Engineer: The target is the protein Abitram from Polyphaga: MIQPDIIDSIDLNSVNAFLPVSDRYYKHKYCIKFSTKEQNLDQRVSFHTNRICMISLAENHPVMKNNKKVAKINCTIDEKINRLLNSTSGKGKRGAQKLMENSILCYIECEDGDVYPVYSCVQGKLLEINENLISNPNLLVTNPVDKGYIALVLPMLNVYESMKNSMLDADEYSKL

The starting design is an 80-residue minibinder: MEKAYELLLQVLQRIEEALKGKMSKKDFIELMILHIRFVTGSISEEDAEKVRRILRKYGDEYAEQFDRAYERYKRAAKNQ

Predicted starting complex, target first:
Amino acid sequence: MIQPDIIDSIDLNSVNAFLPVSDRYYKHKYCIKFSTKEQNLDQRVSFHTNRICMISLAENHPVMKNNKKVAKINCTIDEKINRLLNSTSGKGKRGAQKLMENSILCYIECEDGDVYPVYSCVQGKLLEINENLISNPNLLVTNPVDKGYIALVLPMLNVYESMKNSMLDADEYSKL
Amino acid sequence: MEKAYELLLQVLQRIEEALKGKMSKKDFIELMILHIRFVTGSISEEDAEKVRRILRKYGDEYAEQFDRAYERYKRAAKNQ
């Protein structure tokens, strides 16, 4: 049986209008394990209700905290790995690039000369690097949880819950 | 505009739920990525066309319901 009209079945009054849209569709978690006393590299991992993870910079990351101007996002990790080729590699690239939690997704190159690695934080497969950051890198600072996210990663199912639970929630992160 | 945007997101979510287990893995993953783009506010006509094309494979009614929500969203955004 074909489903009835979906639009007419939606009750917008039941939507929690006090939450931002992003908070209704994401559980925001924070990965701090790559930060040191010398360099904060805190990242946000946003777990979508469909399981896909969105990677962005967290509030205490120097780029965010100091509102740095970003010159470029460098997705060439080494001579063999270019994260932008993930979606354009054809034959032999069955499925996306595999990521470990400590896999580097890109380097953020700031106008002041500082360079920051961005880690996957998520064991899984790279779905995309946000190509809007290639032409408009400052979006990662101005719109970190919407237009300026860094990457989408599909987490491995067998580690999904343990990985999610190992990260700080927003309340825990804000106390740092 | 807030209501039209929320309607669009909920329509997509309901379609994903209705088609879970009925879509190819590739199509389902692509639809999930497009939903994320819509949640992030990066809603383009190109992405809407991709949603439409995917949904038609599984039933014209899904594409039509998406289009009704998307057109309402576009009208609301145009009135800004």

How does it sit?

Analyst: Every structure and binding outcome here is computed, not measured. Binder helix 1 lies along target I6, I7, I10, L12 and Y25. Helix 2 covers target H48, I52, L127 and L152, while helix 4 meets target D5, I6 and I7.

Engineer: Binder R72 grazes target I7. What would you expect R72Q to do to binding?

Analyst: Probably nothing. Glutamine also just brushes I7, suggesting a peripheral position. The starting design stays.

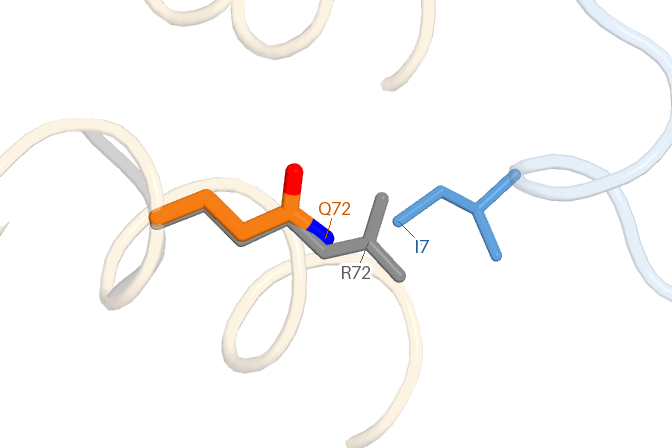
R72Q beside target I7, with the old side chain gray, the new one orange and target residues blue. Throughout, dashed lines are the polar contacts of just the one model drawn; a bond that most other predictions lack is treated as absent in the text.

Engineer: Binder E6 pairs with target R24 and hydrogen-bonds to Y25, I33 touches target L127, and Q65 bonds to target I6's backbone. How does binding shift with E6K+I33A+Q65N?

Analyst: It is predicted to shift downward, so the variant is dropped. No reliable pose emerges. Lysine may repel R24, but the mutations' effects cannot be separated.

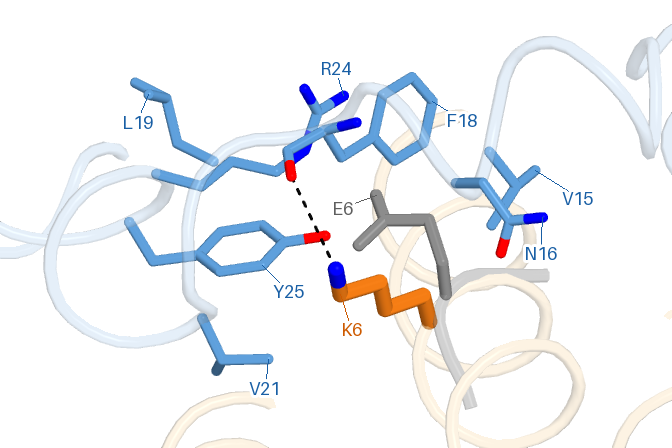
E6K near target V15, R24 and Y25.

Engineer: Binder L7 rests on target I7, I10 and L12, V39 on target Y25 and Y26, and R68 pairs with target D5. Summarise the consequence of L7Q+V39K+R68D.

Analyst: Reduced predicted binding, so it is set aside. Its placement is uncertain. Polar groups in hydrophobic contacts and an acid facing D5 could each contribute.

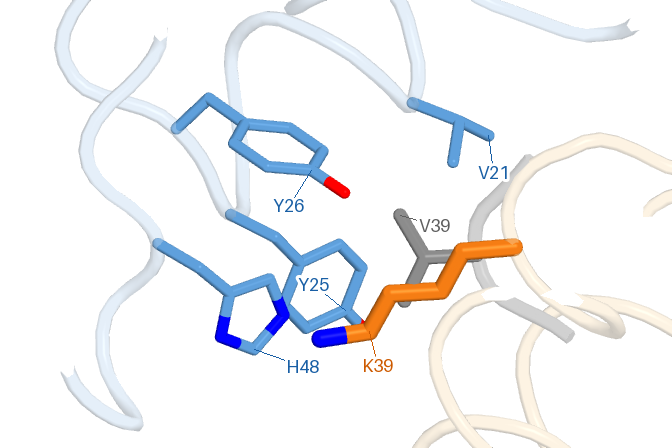
V39K near target V21, Y25, Y26 and H48.

Engineer: Binder I15, in helix 1, scarcely reaches target I6. Is I15L likely to be harmful?

Analyst: No, likely neutral, and it is not kept. Leucine settles against I6, but binder R14, Q65 and R68 lose some packing, perhaps cancelling the gain.

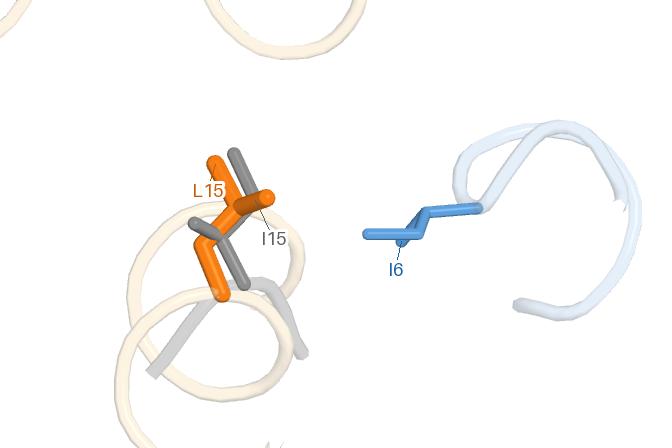
I15L beside target I6.

Engineer: Binder Q10 leans on target I10. Evaluate the effect of Q10M on affinity.

Analyst: No discernible effect is predicted, so Q10 stays. Methionine also reaches target V15, apparently to little benefit.

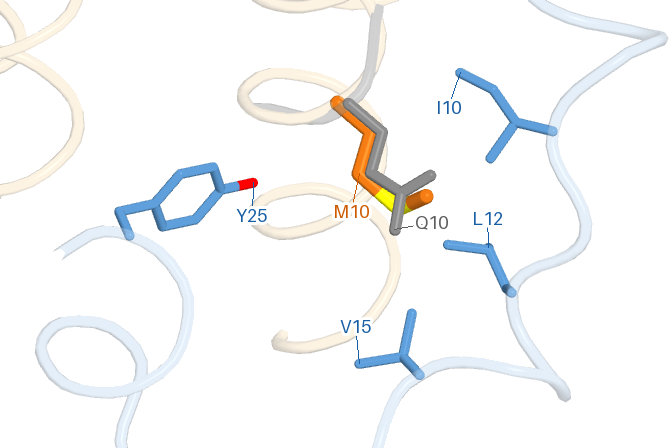
Q10M near target I10, L12, V15 and Y25.

Engineer: Binder loop residue S42 skims target N132 and K147. What should S42N do to binding?

Analyst: Probably strengthen it, making this the best design so far. Asparagine hydrogen-bonds to N132 and lies against K147, while binder T40 gains a backbone-to-backbone bond with K147. The larger side chain may seat the loop more snugly.

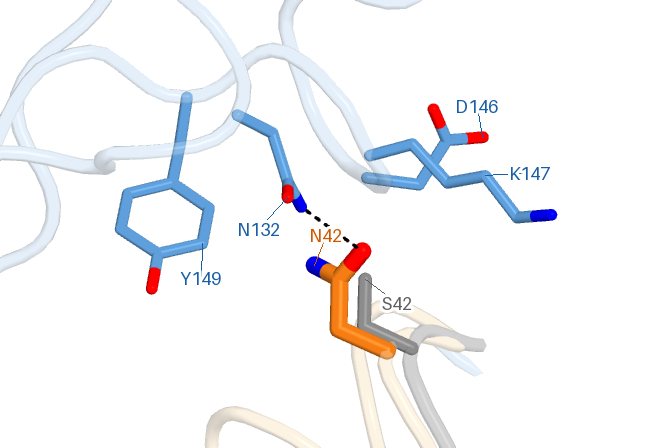
S42N near target N132, K147 and Y149.

Engineer: Binder H35, in helix 2, touches target Y25. Does binding shift when H35F is added?

Analyst: It shifts upward in the prediction, and F35 is carried forward. Phenylalanine contacts both target Y25 and H48, so a larger, nonpolar ring seems to suit this aromatic patch.

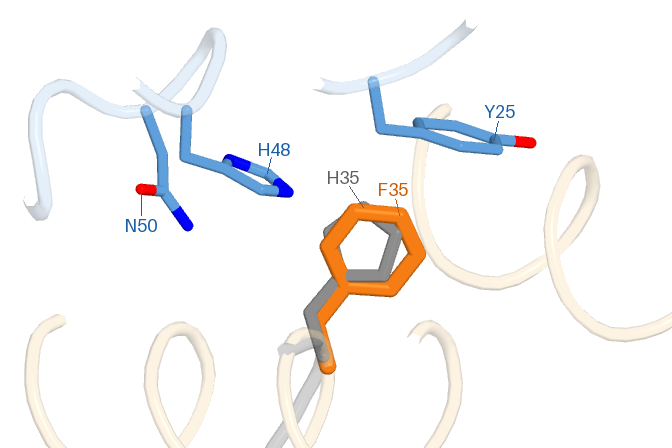
H35F near target Y25, H48 and N50.

Engineer: Binder E2 has no steady contact, E6 touches target L12, V15 and R24, and T40 meets target D146, K147 and Y149. Summarise what E2R+E6D+T40N does.

Analyst: Enhanced binding is predicted, and all three are kept. R2 has no steady partner here, and D6 retains the R24 salt bridge but loses its packing. N40 adds hydrogen bonds to target Y26 and the D146 backbone. Those could explain the gain, though no variant isolates T40N.

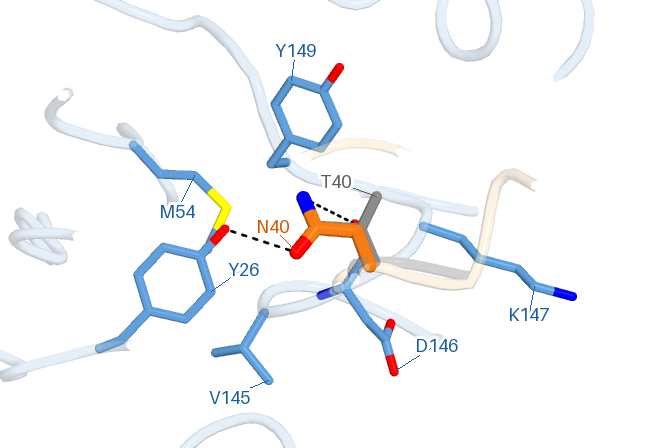
T40N near target Y26, D146, K147 and Y149.

Engineer: With binder N40 bonded to target Y26, D146 and K147, is N40R likely to be harmful?

Analyst: Yes, likely very harmful, so N40 stays. No dependable pose is found. Arginine is probably too long for a site where a short amide reaches its partners.

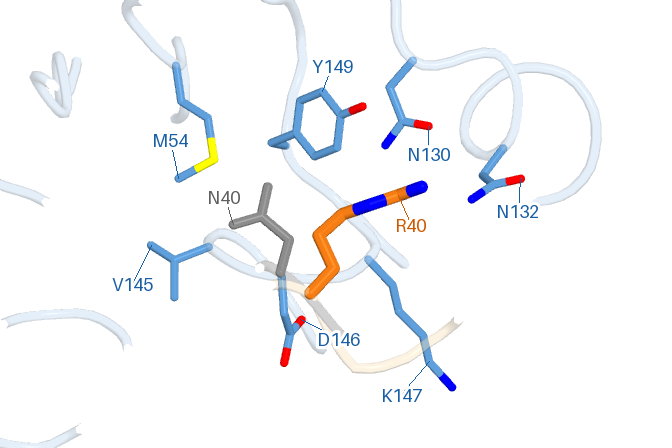
N40R near target M54, D146, K147 and Y149.

Engineer: Binder D6 forms a salt bridge with target R24. Evaluate D6T.

Analyst: Computed affinity is about the same, and D6 remains. Threonine gives up the bridge and nestles against target L12 and V15, plausibly an even trade.

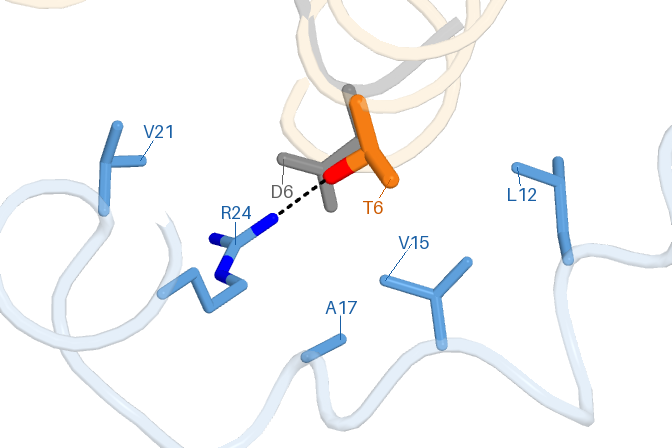
D6T near target L12, V15 and R24.

Engineer: Binder I33, in helix 2, sits against target L127. What do you expect from I33V?

Analyst: Probably stronger binding, and it joins the best design so far. The smaller valine still touches L127, so the contacts do not explain the gain.

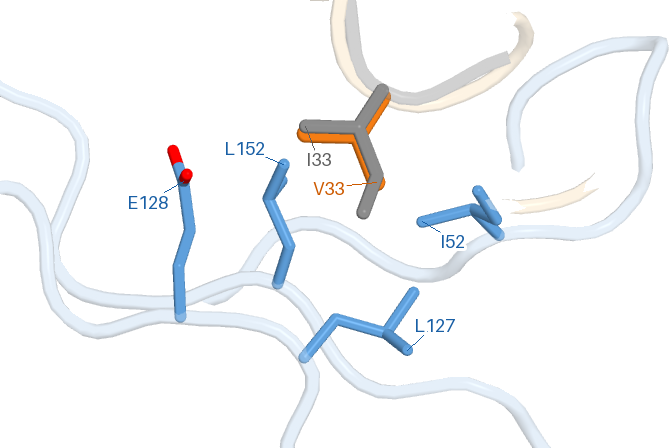
I33V near target I52, L127, E128 and L152.

Engineer: Binder N42 now contacts only target K147. How does binding shift with N42I?

Analyst: Upward, by prediction, so I42 is adopted. Isoleucine spans target K147 and Y149, and binder L7 regains contact with target L12. Covering this surface may matter more at position 42 than hydrogen bonding.

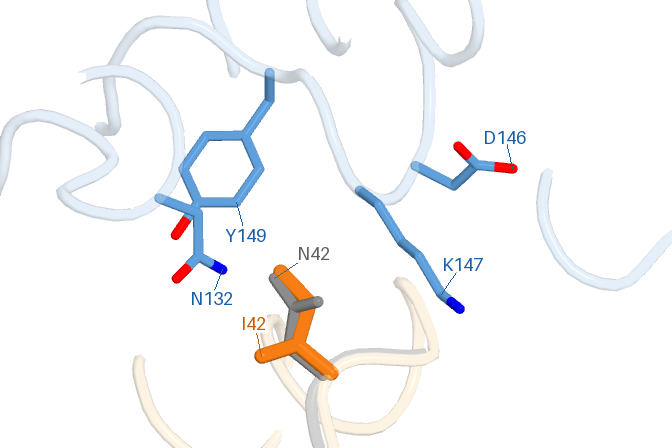
N42I near target N132, K147 and Y149.

Engineer: Binder L9 touches target V21 and Y25, I36 touches target H48, I52 and L152, and N40 bonds to target Y26 and D146. Summarise the effect of L9N+I36G+N40Q.

Analyst: Greatly reduced predicted binding, so it is discarded. The binder has no trustworthy placement. Lost hydrophobic packing, a helix loosened by glycine and an overlong amide are all possible causes.

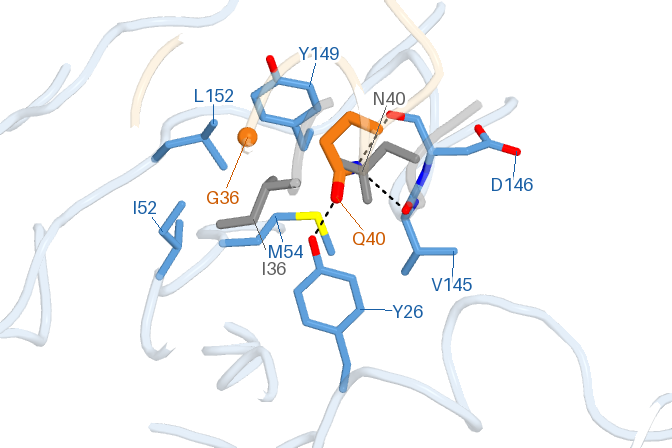
N40Q and I36G near target Y26, I52, D146 and L152.

Engineer: Binder K3 grazes target L12, I36 sits on target H48, I52 and L152, and A77 has no steady contact. Is K3E+I36T+A77V likely to hurt?

Analyst: No, likely neutral, and none is retained. E3 and V77 stay peripheral. T36 keeps isoleucine's packing partners and hydrogen-bonds to target N50, so its similarly branched shape seems to fit.

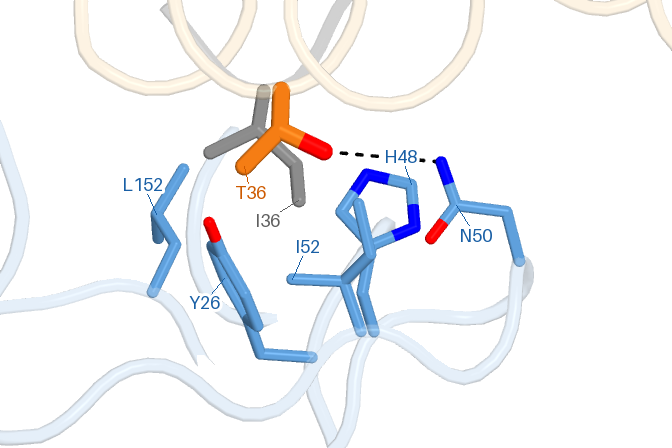
I36T near target H48, N50, I52 and L152.

Engineer: Evaluate I36T alone, at that same patch.

Analyst: No discernible change in modelled affinity, so I36 stays. The bond to target N50 appears again, but binder I29 loses target L127, and binder N40 trades its bond to target D146 for one to K147. Gains and losses may balance.

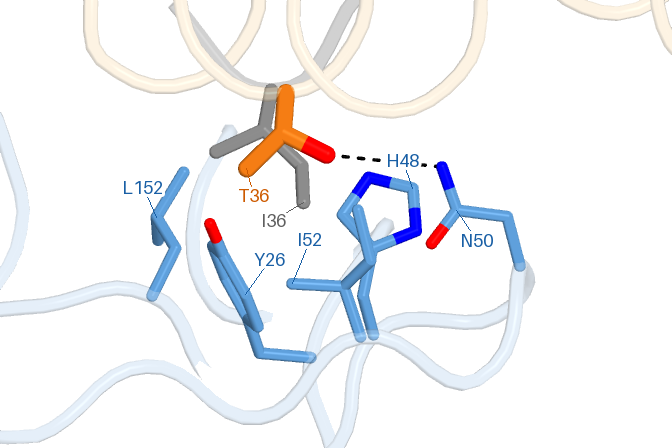
I36T with target Y26, H48, N50, I52 and L152.

Engineer: Binder L9 lies on target V21 and Y25, I42 on target K147 and Y149, and Y62 on target Q3. What would L9Y+I42V+Y62H do to binding?

Analyst: Probably weaken it greatly, so the best design so far stands. Y9 hydrogen-bonds to target H48 and T49 but leaves V21, V42 loses Y149, and H62 loses Q3. Binder V11, E16 and I29 also shed contacts. The new bonds apparently cannot offset these losses, though no single mutation can be blamed.

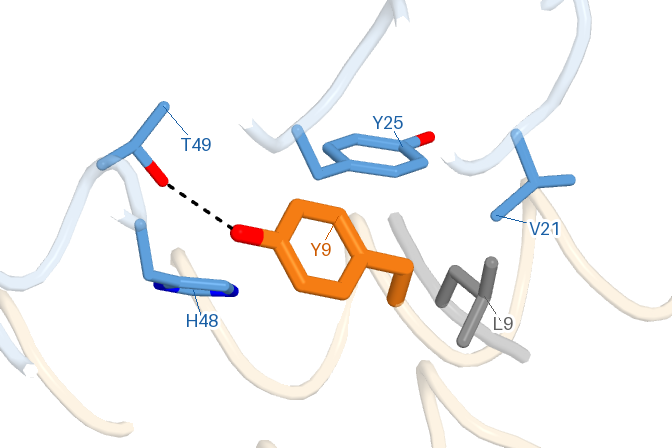
L9Y near target V21, Y25, H48 and T49.

Engineer: Binder Q10 now touches target I10 and V15. Does binding shift with Q10A?

Analyst: No shift is predicted, and Q10 is retained. Alanine keeps I10 and loses V15. As with methionine, reaching V15 seems to count for little.

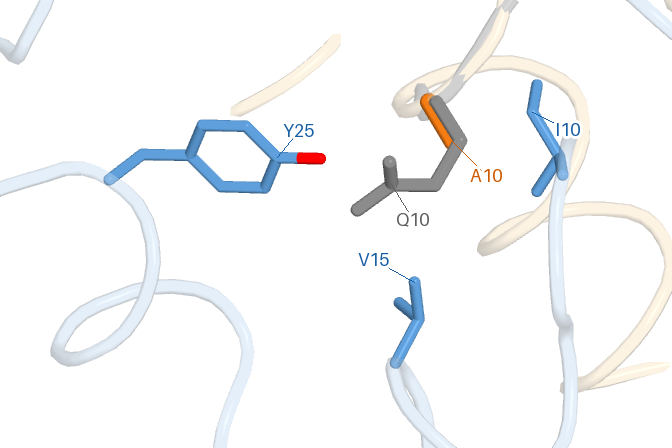
Q10A near target I10, V15 and Y25.

Engineer: Which design is best overall?

Analyst: The one carrying E2R+E6D+I33V+H35F+T40N+S42I, predicted to bind far better than the start, with a confidently modelled interface: MRKAYDLLLQVLQRIEEALKGKMSKKDFIELMVLFIRFVNGIISEEDAEKVRRILRKYGDEYAEQFDRAYERYKRAAKNQ

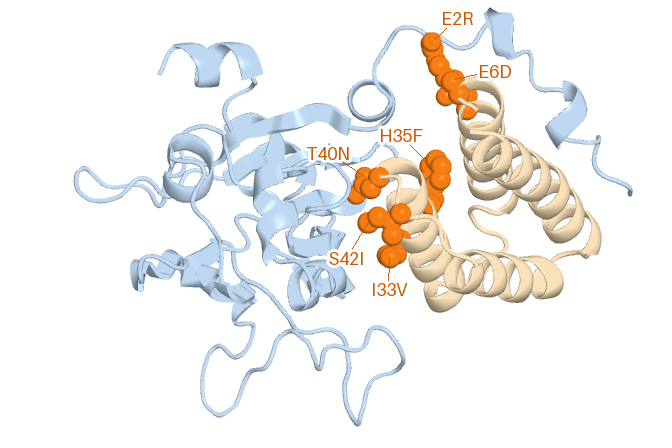
The final complex, with the target pale blue, the binder pale orange and side chains that differ from the start as orange spheres.

Engineer: What does this target want from a binder?

Analyst: The predictions favor hydrophobic packing with well-placed polar contacts, and the clearest gains lie in helix 2 and the following loop. They favor phenylalanine at binder position 35 against target Y25 and H48, valine at 33 against target L127, and isoleucine at 42 across target K147 and Y149. Position 40 suits asparagine, bonding to target Y26 and D146, while 36 accepts isoleucine or threonine.

In helix 1, nonpolar L7, L9 and V11 cover the target's hydrophobic residues from I6 to Y25. Binder D6, R37 and R68 form salt bridges with target R24, E128 and D5, respectively, although threonine serves equally at 6. Binder positions 10, 15 and 72 tolerate the substitutions tried.

The clearest thing to avoid is arginine at 40. Less certainly, since they come only in combinations, the predictions disfavor reversed charges at 6 and 68, polar replacements at 7, 9 and 39, and glycine at 36.